# Fitting a nanobody to a DUF4258 domain-containing protein

The surface this nanobody came to cover lies mostly along helices near the N-terminus of its target, a DUF4258 domain-containing protein from Cyanophyceae. It mixes nonpolar and charged side chains and takes in nearby strand and loop residues. All structures and outcomes here were computed, and experiments might tell a different story.

Target sequence: MTQHLSDYQNRSIRLSKERLAHILEHPEMVELASQIAKVLQEPQVVRQSSSDRRVQLYYCYYEQSMVGAKWLCVVVKHLPDDALIITAYLTDKIKQGVDLWQNQ

Starting nanobody: QVQLQESGGGLVQPGGSLRLSCIASGRLDDDYFVGWFRQVPGKERTFVSGIFLSNDKTYYVNSVKGRFTISRDRAKNTVYLQMNSLKPEDTAVYYCAALDLDTFDLYWGQGTQVTVSS

Modelled complex:
Amino acid sequence: MTQHLSDYQNRSIRLSKERLAHILEHPEMVELASQIAKVLQEPQVVRQSSSDRRVQLYYCYYEQSMVGAKWLCVVVKHLPDDALIITAYLTDKIKQGVDLWQNQ
Amino acid sequence: QVQLQESGGGLVQPGGSLRLSCIASGRLDDDYFVGWFRQVPGKERTFVSGIFLSNDKTYYVNSVKGRFTISRDRAKNTVYLQMNSLKPEDTAVYYCAALDLDTFDLYWGQGTQVTVSS
Repeated sequence: MTQHLSDYQNRSIRLSKERLAHILEHPEMVELASQIAKVLQEPQVVRQSSSDRRVQLYYCYYEQSMVGAKWLCVVVKHLPDDALIITAYLTDKIKQGVDLWQNQ
Repeated sequence: QVQLQESGGGLVQPGGSLRLSCIASGRLDDDYFVGWFRQVPGKERTFVSGIFLSNDKTYYVNSVKGRFTISRDRAKNTVYLQMNSLKPEDTAVYYCAALDLDTFDLYWGQGTQVTVSS
């Protein structure tokens, strides 16, 4: 079953079970799976990917993940009539790119 | 709604074996990821092993690979953790967790104590 989530601009973002299963191959994401929706709705930073202009990176910082303080990145591909989560992961830093949105 | 109950913990000497069971009440079909976690008092809970019920794909933290095996019995609605070659460092409360892949609801058991001591 494919879930539909909303982002901070009220765009509908799809998350398929196949994509979610691949995200959960990283075990640290199990406790953070419920936070994917929050990162989309209330991101602290959104950046355009430098390698693919249709890809946007949504970030929130988490102080107490299973692996310490990390950024949660949700990777979304925006197409003309669709948008889908490609992957999500924890990282130490935000990738360089064009800022699309910041929340203080 | 899923309720989980762990069993099979206990006291064992180093090098010994234990099998933990996680019995679910309620539906635990292909739409779940089930994991084992462990917690030492005063520390954060850490991942041990997990299984996707849709395809039985399994995952292990490096420190338990080759010693622990996760498996499941669909008919009994039960997930197991076979723990071999146990070390004092494996001493912890072991928790079973089930993540609903459709809703992101995360259900936890109450835990079972495993103590590895001479």

Numbering runs sequentially along each chain, without an antibody scheme. Substitutions always belong to the nanobody, and each candidate was built on and compared with the template, the best design up to that point. The starting nanobody had no reliably modelled position on the target.

1. With F52Y in CDR2, predicted binding was weaker than for the template. Tyrosine adds a hydroxyl to the ring, but neither version docked convincingly, so no contact could explain the decline.

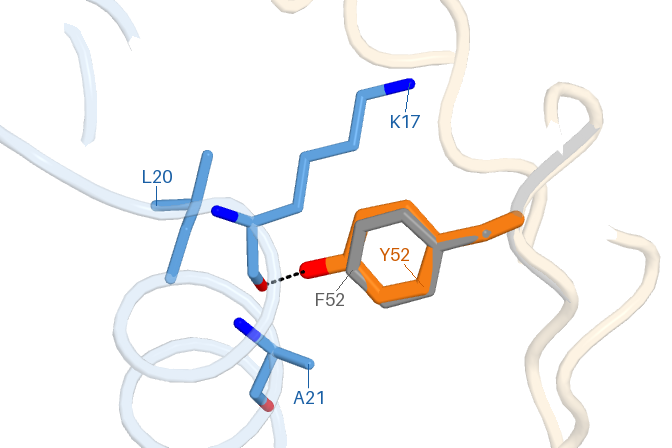
F52Y near target K17, L20 and A21, with the old binder overlaid on the new pose; in all close-ups, old side chains are gray, new ones orange and target residues blue. These views use one predicted model apiece and draw its polar contacts as dashes; the text follows the consensus of the predictions, so the two can differ.

2. D31Y/K57T/Y59A/L101F was expected to leave the nanobody less able to bind. It removed charges from CDR1 and CDR2, took a ring out of CDR2 and added rings to CDR1 and CDR3. The pose stayed uncertain, and no single substitution could be blamed.

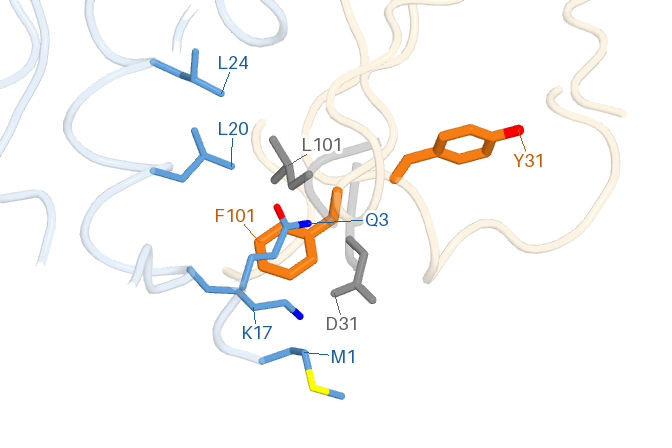
L101F and D31Y with target M1, Q3, K17, L20 and L24.

3. F33R/K57I/F104K/L106F was a worse predicted binder than the template. Rings in CDR1 and CDR3 became positive side chains, while positions 57 and 106 gained nonpolar bulk. Again there was no dependable interface to interpret.

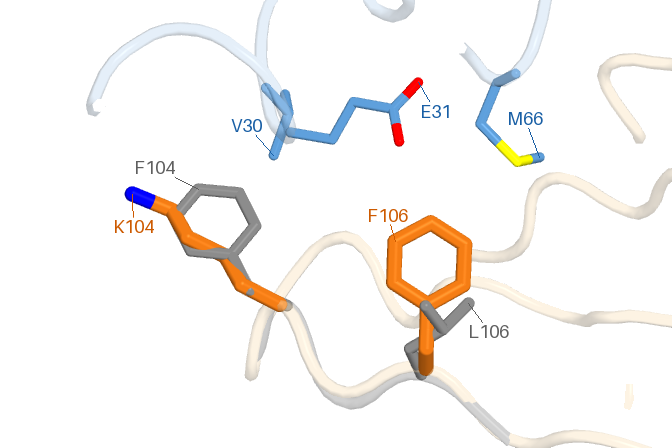
F104K and L106F near target V30, E31 and M66, with the old binder overlaid on the new pose.

4. With Y59R/L101R/F104P/L106Y, computed binding was weaker. The set put positive charge into CDR2 and CDR3 and a backbone-restricting proline into CDR3, but an unsettled pose left the cause unknown.

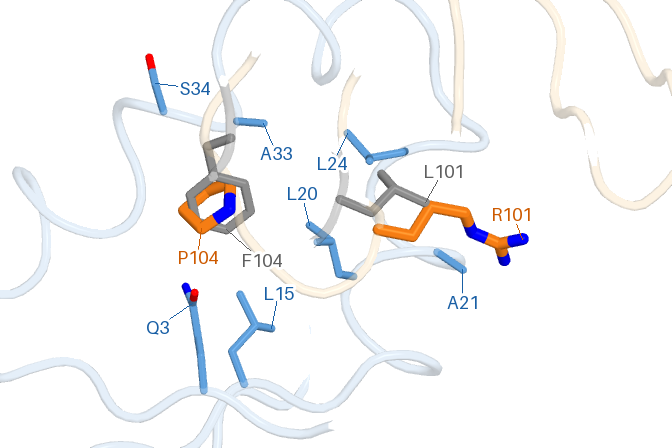
F104P and L101R with target Q3, L15, L20, A21, L24, A33 and S34.

5. L101Y was predicted to leave the nanobody about as able to bind as before. The larger, more polar CDR3 side chain brought no clear docking position, and the starting sequence remained the template.

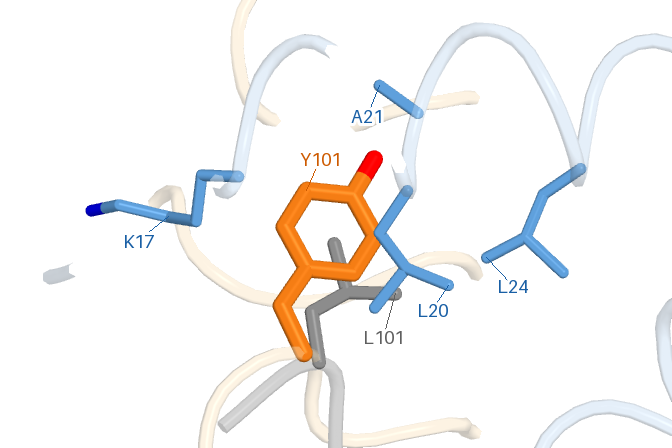
L101Y with target K17, L20, A21 and L24.

6. L106S was a far better predicted binder and became the template. A credible pose emerged, with the new CDR3 serine resting against target V30. A small polar residue may let the loop settle where leucine's bulk did not, though there was no trustworthy earlier pose for comparison.

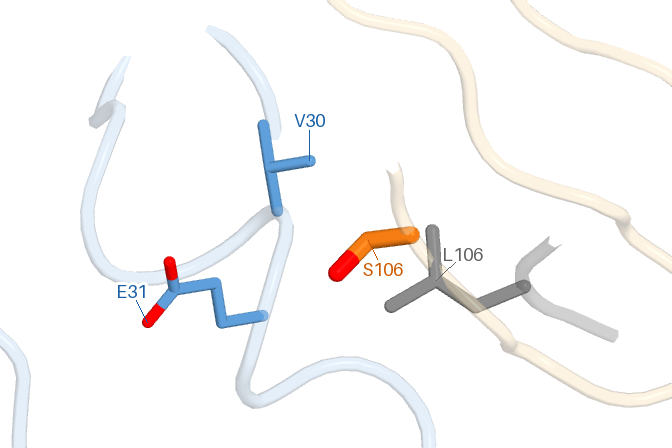
L106S with target V30 and E31.

7. With L101Y added to the S106 template, predicted binding was far stronger, and the substitution was kept. Leucine had touched only target M1. Tyrosine lay against target Q3, S16, K17 and L20, hydrogen bonded to the backbone of Q3 and L15, and used its own backbone to bond with Q3. Elsewhere, nanobody D31 gained a salt bridge to target K17, F33 met target A21, and Y59 hydrogen bonded to target E18. The same substitution had done little in candidate 5, which suggests that it needed S106 to establish the pose.

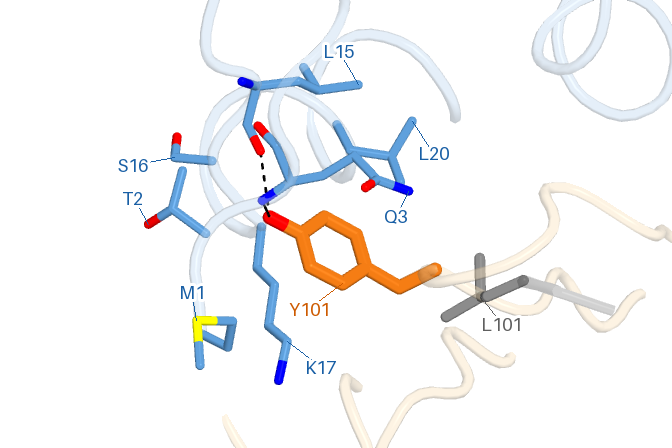
L101Y with target M1, Q3, L15, S16, K17 and L20.

8. D31S/F33L/S54G/L99I was expected to leave the nanobody far less able to bind. In the template, D31 and S54 held target K17 by a salt bridge and a hydrogen bond, F33 covered target A21 and L24, and L99 touched target L24 and V30. The candidate no longer docked reliably. Removing partners for the lysine while reshaping the nonpolar contacts may have been too much at once.

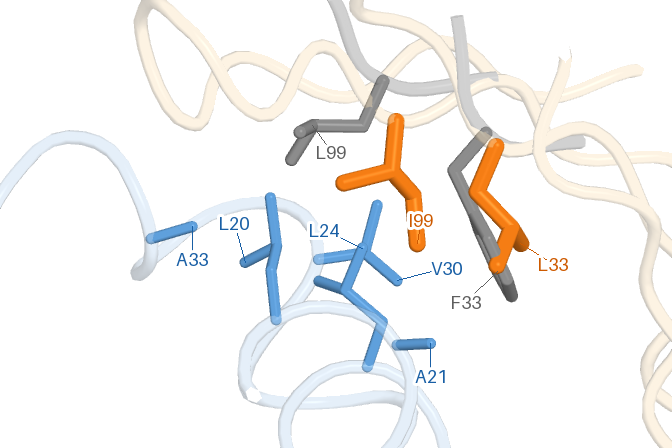
L99I and F33L near target L20, A21, L24, V30 and A33, with the variant overlaid on the earlier pose.

9. F104W was a worse predicted binder than the template. Tryptophan kept this CDR3 position's contacts with target L15, A33 and S34 and also reached L20. However, the D31 salt bridge disappeared, as did the contacts of F33 with target A21 and L99 with target V30. The larger ring probably fitted at its neighbors' expense.

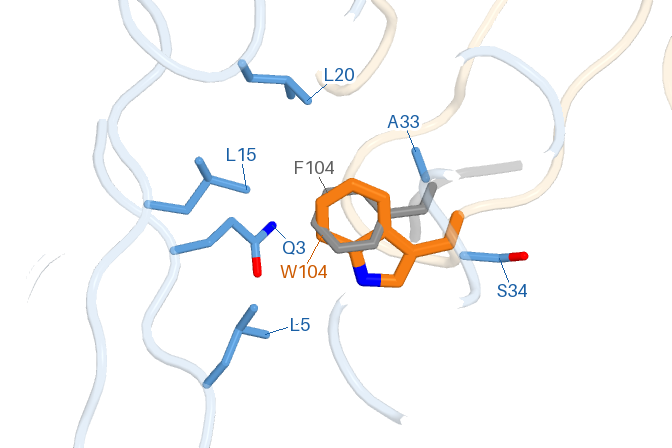
F104W with target Q3, L5, L15, L20, A33 and S34.

10. With D102S, computed binding was about the same, and the template stayed. Both residues bonded to target Q3 through their own backbone, which may be why the charge was dispensable. Nanobody L99 lost touch with target V30 at no evident cost.

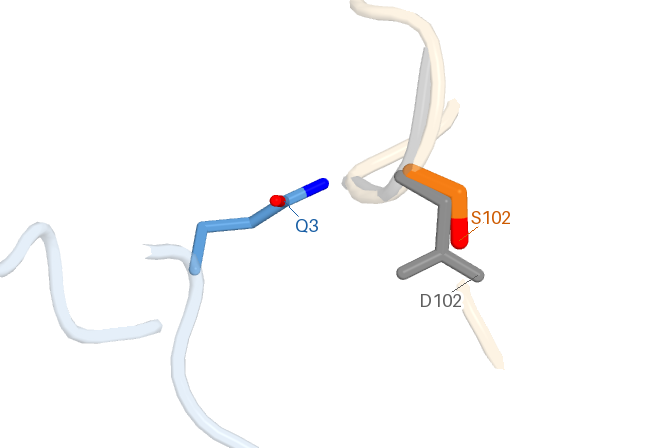
D102S with target Q3.

11. Y101R was predicted to leave the nanobody far less able to bind. Arginine retained the backbone bond to target Q3, still touched K17 and L20, and found the backbone of M1. It lost tyrosine's bonds to the backbone of target Q3 and L15, however, and put a positive charge beside K17, a likely source of repulsion. Nanobody Y59 also let go of target E18.

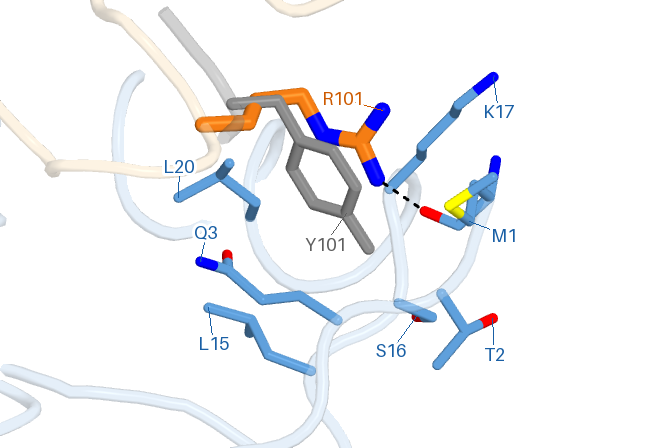
Y101R with target M1, Q3, L15, S16, K17 and L20.

12. S54E/T58S/Y101L/F104L was a far worse predicted binder. E54 turned a hydrogen bond with target K17 into a salt bridge, and position 58 made no lasting contact either way. L101 kept only the backbone bond to target Q3, and L104 lost target L15. Although L99 reached target A33, the D31, F33 and Y59 contacts gained in candidate 7 vanished. That points toward the missing tyrosine, without isolating it.

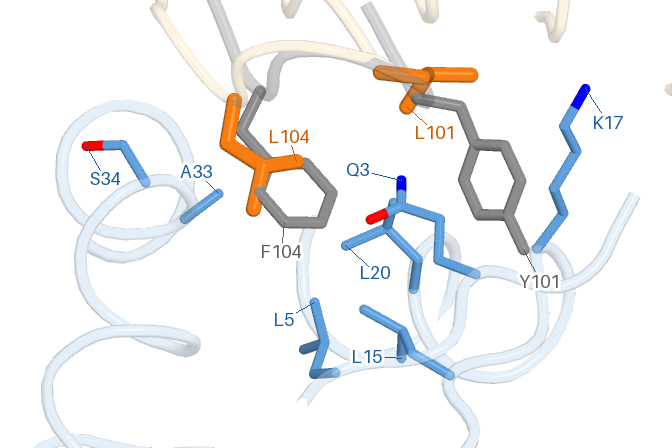
Y101L and F104L with target Q3, L5, L15, K17, L20, A33 and S34.

13. With F52A, predicted binding was weaker. The CDR2 ring had covered target K17 and A21, and alanine seemed too short to reach them. Nearby S54 lost its hydrogen bond to K17, and a new contact between F104 and target L20 apparently did not compensate.

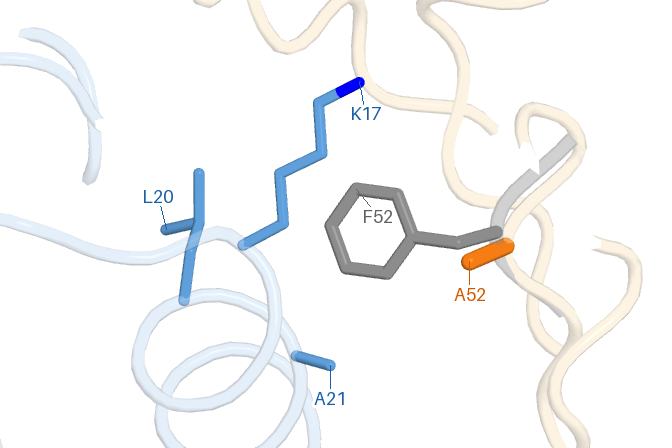
F52A with target K17, L20 and A21.

14. Y59F was expected to leave the nanobody far less able to bind. The CDR2 ring still met target A21, but without a hydroxyl it could not hydrogen bond to E18. The D31 salt bridge and Y101's contact with target S16 also went, while F104 picked up target Q3. That hydroxyl seemed to help position the wider interface.

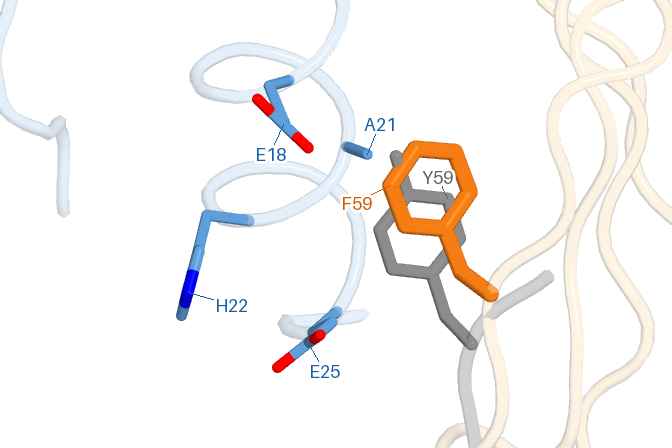
Y59F with target E18, A21, H22 and E25.

15. F52G was a worse predicted binder than the template. Like alanine, glycine gave up the ring's contacts with target K17 and A21, the probable cause. New contacts of F104 with target Q3 and framework W108 with target M66 came alongside L99's loss of target V30.

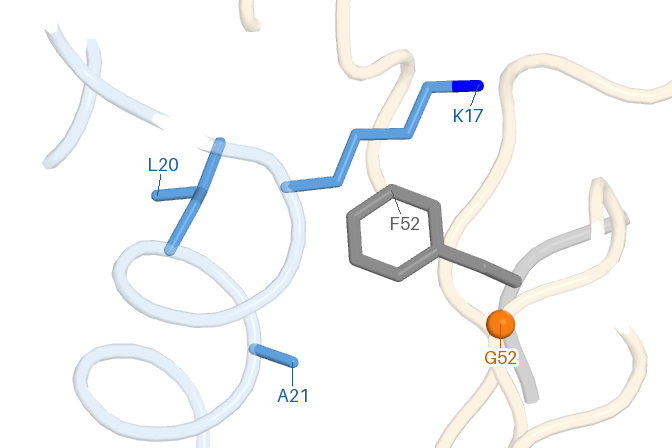
F52G with target K17, L20 and A21.

16. With Y59I, computed binding was far weaker, and the pose became unreliable. Isoleucine has neither the hydroxyl that bonded to target E18 nor the flat ring that lay on A21. As with phenylalanine, a purely nonpolar side chain appeared insufficient.

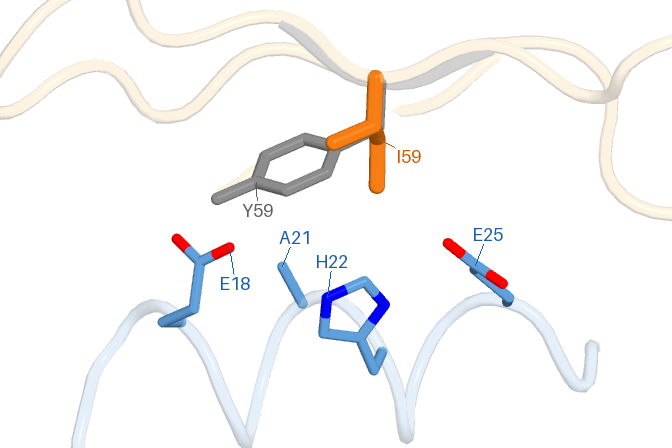
Y59I near target E18, A21, H22 and E25, with the variant overlaid on the earlier pose.

17. Y101K was predicted to leave the nanobody far less able to bind. Lysine made none of tyrosine's hydrogen bonds and touched only target K17, which lost its salt bridge with D31. As with arginine, a flexible positive chain seemed a poor replacement for a neutral ring here.

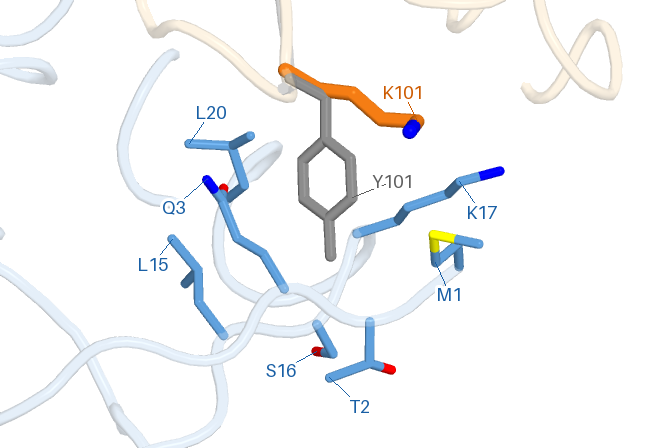
Y101K with target M1, Q3, L15, S16, K17 and L20.

18. F33Y/F52Y/D102S/F104L was a better predicted binder and became the template. Y33 still covered target A21 and L24, S102 kept the backbone bond to Q3, and L104 touched L15, A33 and S34 as phenylalanine had. Y52 preserved the packing on target K17 and A21 and added a hydrogen bond to the K17 backbone, while L99 lost target V30. The new bond is a plausible contributor, but the gain belongs to the set: on its own, F52Y had lowered the prediction for the undocked starting sequence.

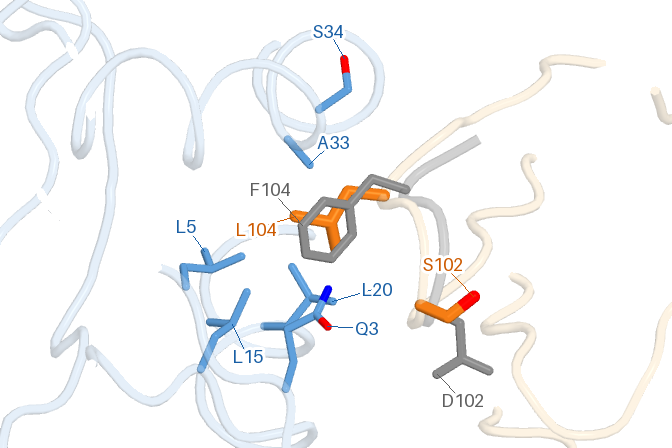
F104L and D102S with target Q3, L5, L15, L20, A33 and S34.

Candidate 18 was the best design overall, with a confidently modelled interface and far stronger predicted binding than the start. It carried F33Y/F52Y/L101Y/D102S/F104L/L106S.

Final nanobody: QVQLQESGGGLVQPGGSLRLSCIASGRLDDDYYVGWFRQVPGKERTFVSGIYLSNDKTYYVNSVKGRFTISRDRAKNTVYLQMNSLKPEDTAVYYCAALDYSTLDSYWGQGTQVTVSS

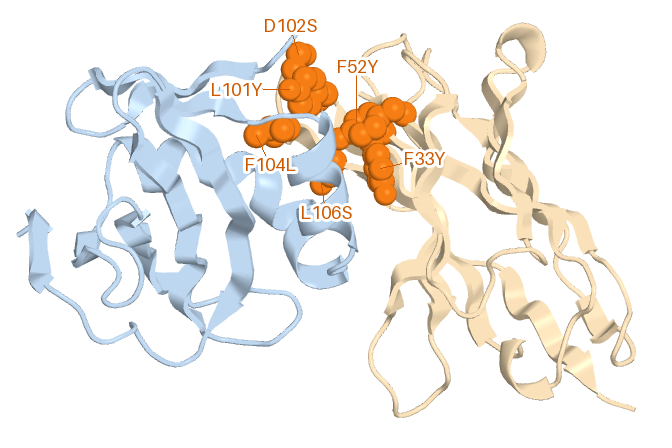
The final complex, with the target pale blue, the nanobody pale orange and side chains that differ from the start as orange spheres.

## What this target wants from a binder

The predictions favor a small polar residue at nanobody position 106, where serine finally packed on target V30 and hydrogen bonded to its backbone. With that in place, they favor tyrosines that both pack and hydrogen bond: Y101 among target Q3, L15, S16, K17 and L20, and Y59 against E18 and A21. Position 52 appears to need an aromatic ring over target K17 and A21, with S54 offering the lysine a hydrogen bond.

Nonpolar contacts complete the modelled interface. A ring at nanobody position 33 and leucine at 99 cover target L24, while leucine or phenylalanine at 104 meets L15, A33 and S34. Position 102 works through its backbone and accepts serine or aspartate. Framework F37, R45 and W108 gather around target P27, and F47 lies against E25, though none of these was varied.

The predictions argue against positive charge at 101, losing the hydroxyl at 59, shrinking 52 to alanine or glycine, and enlarging 104 to tryptophan.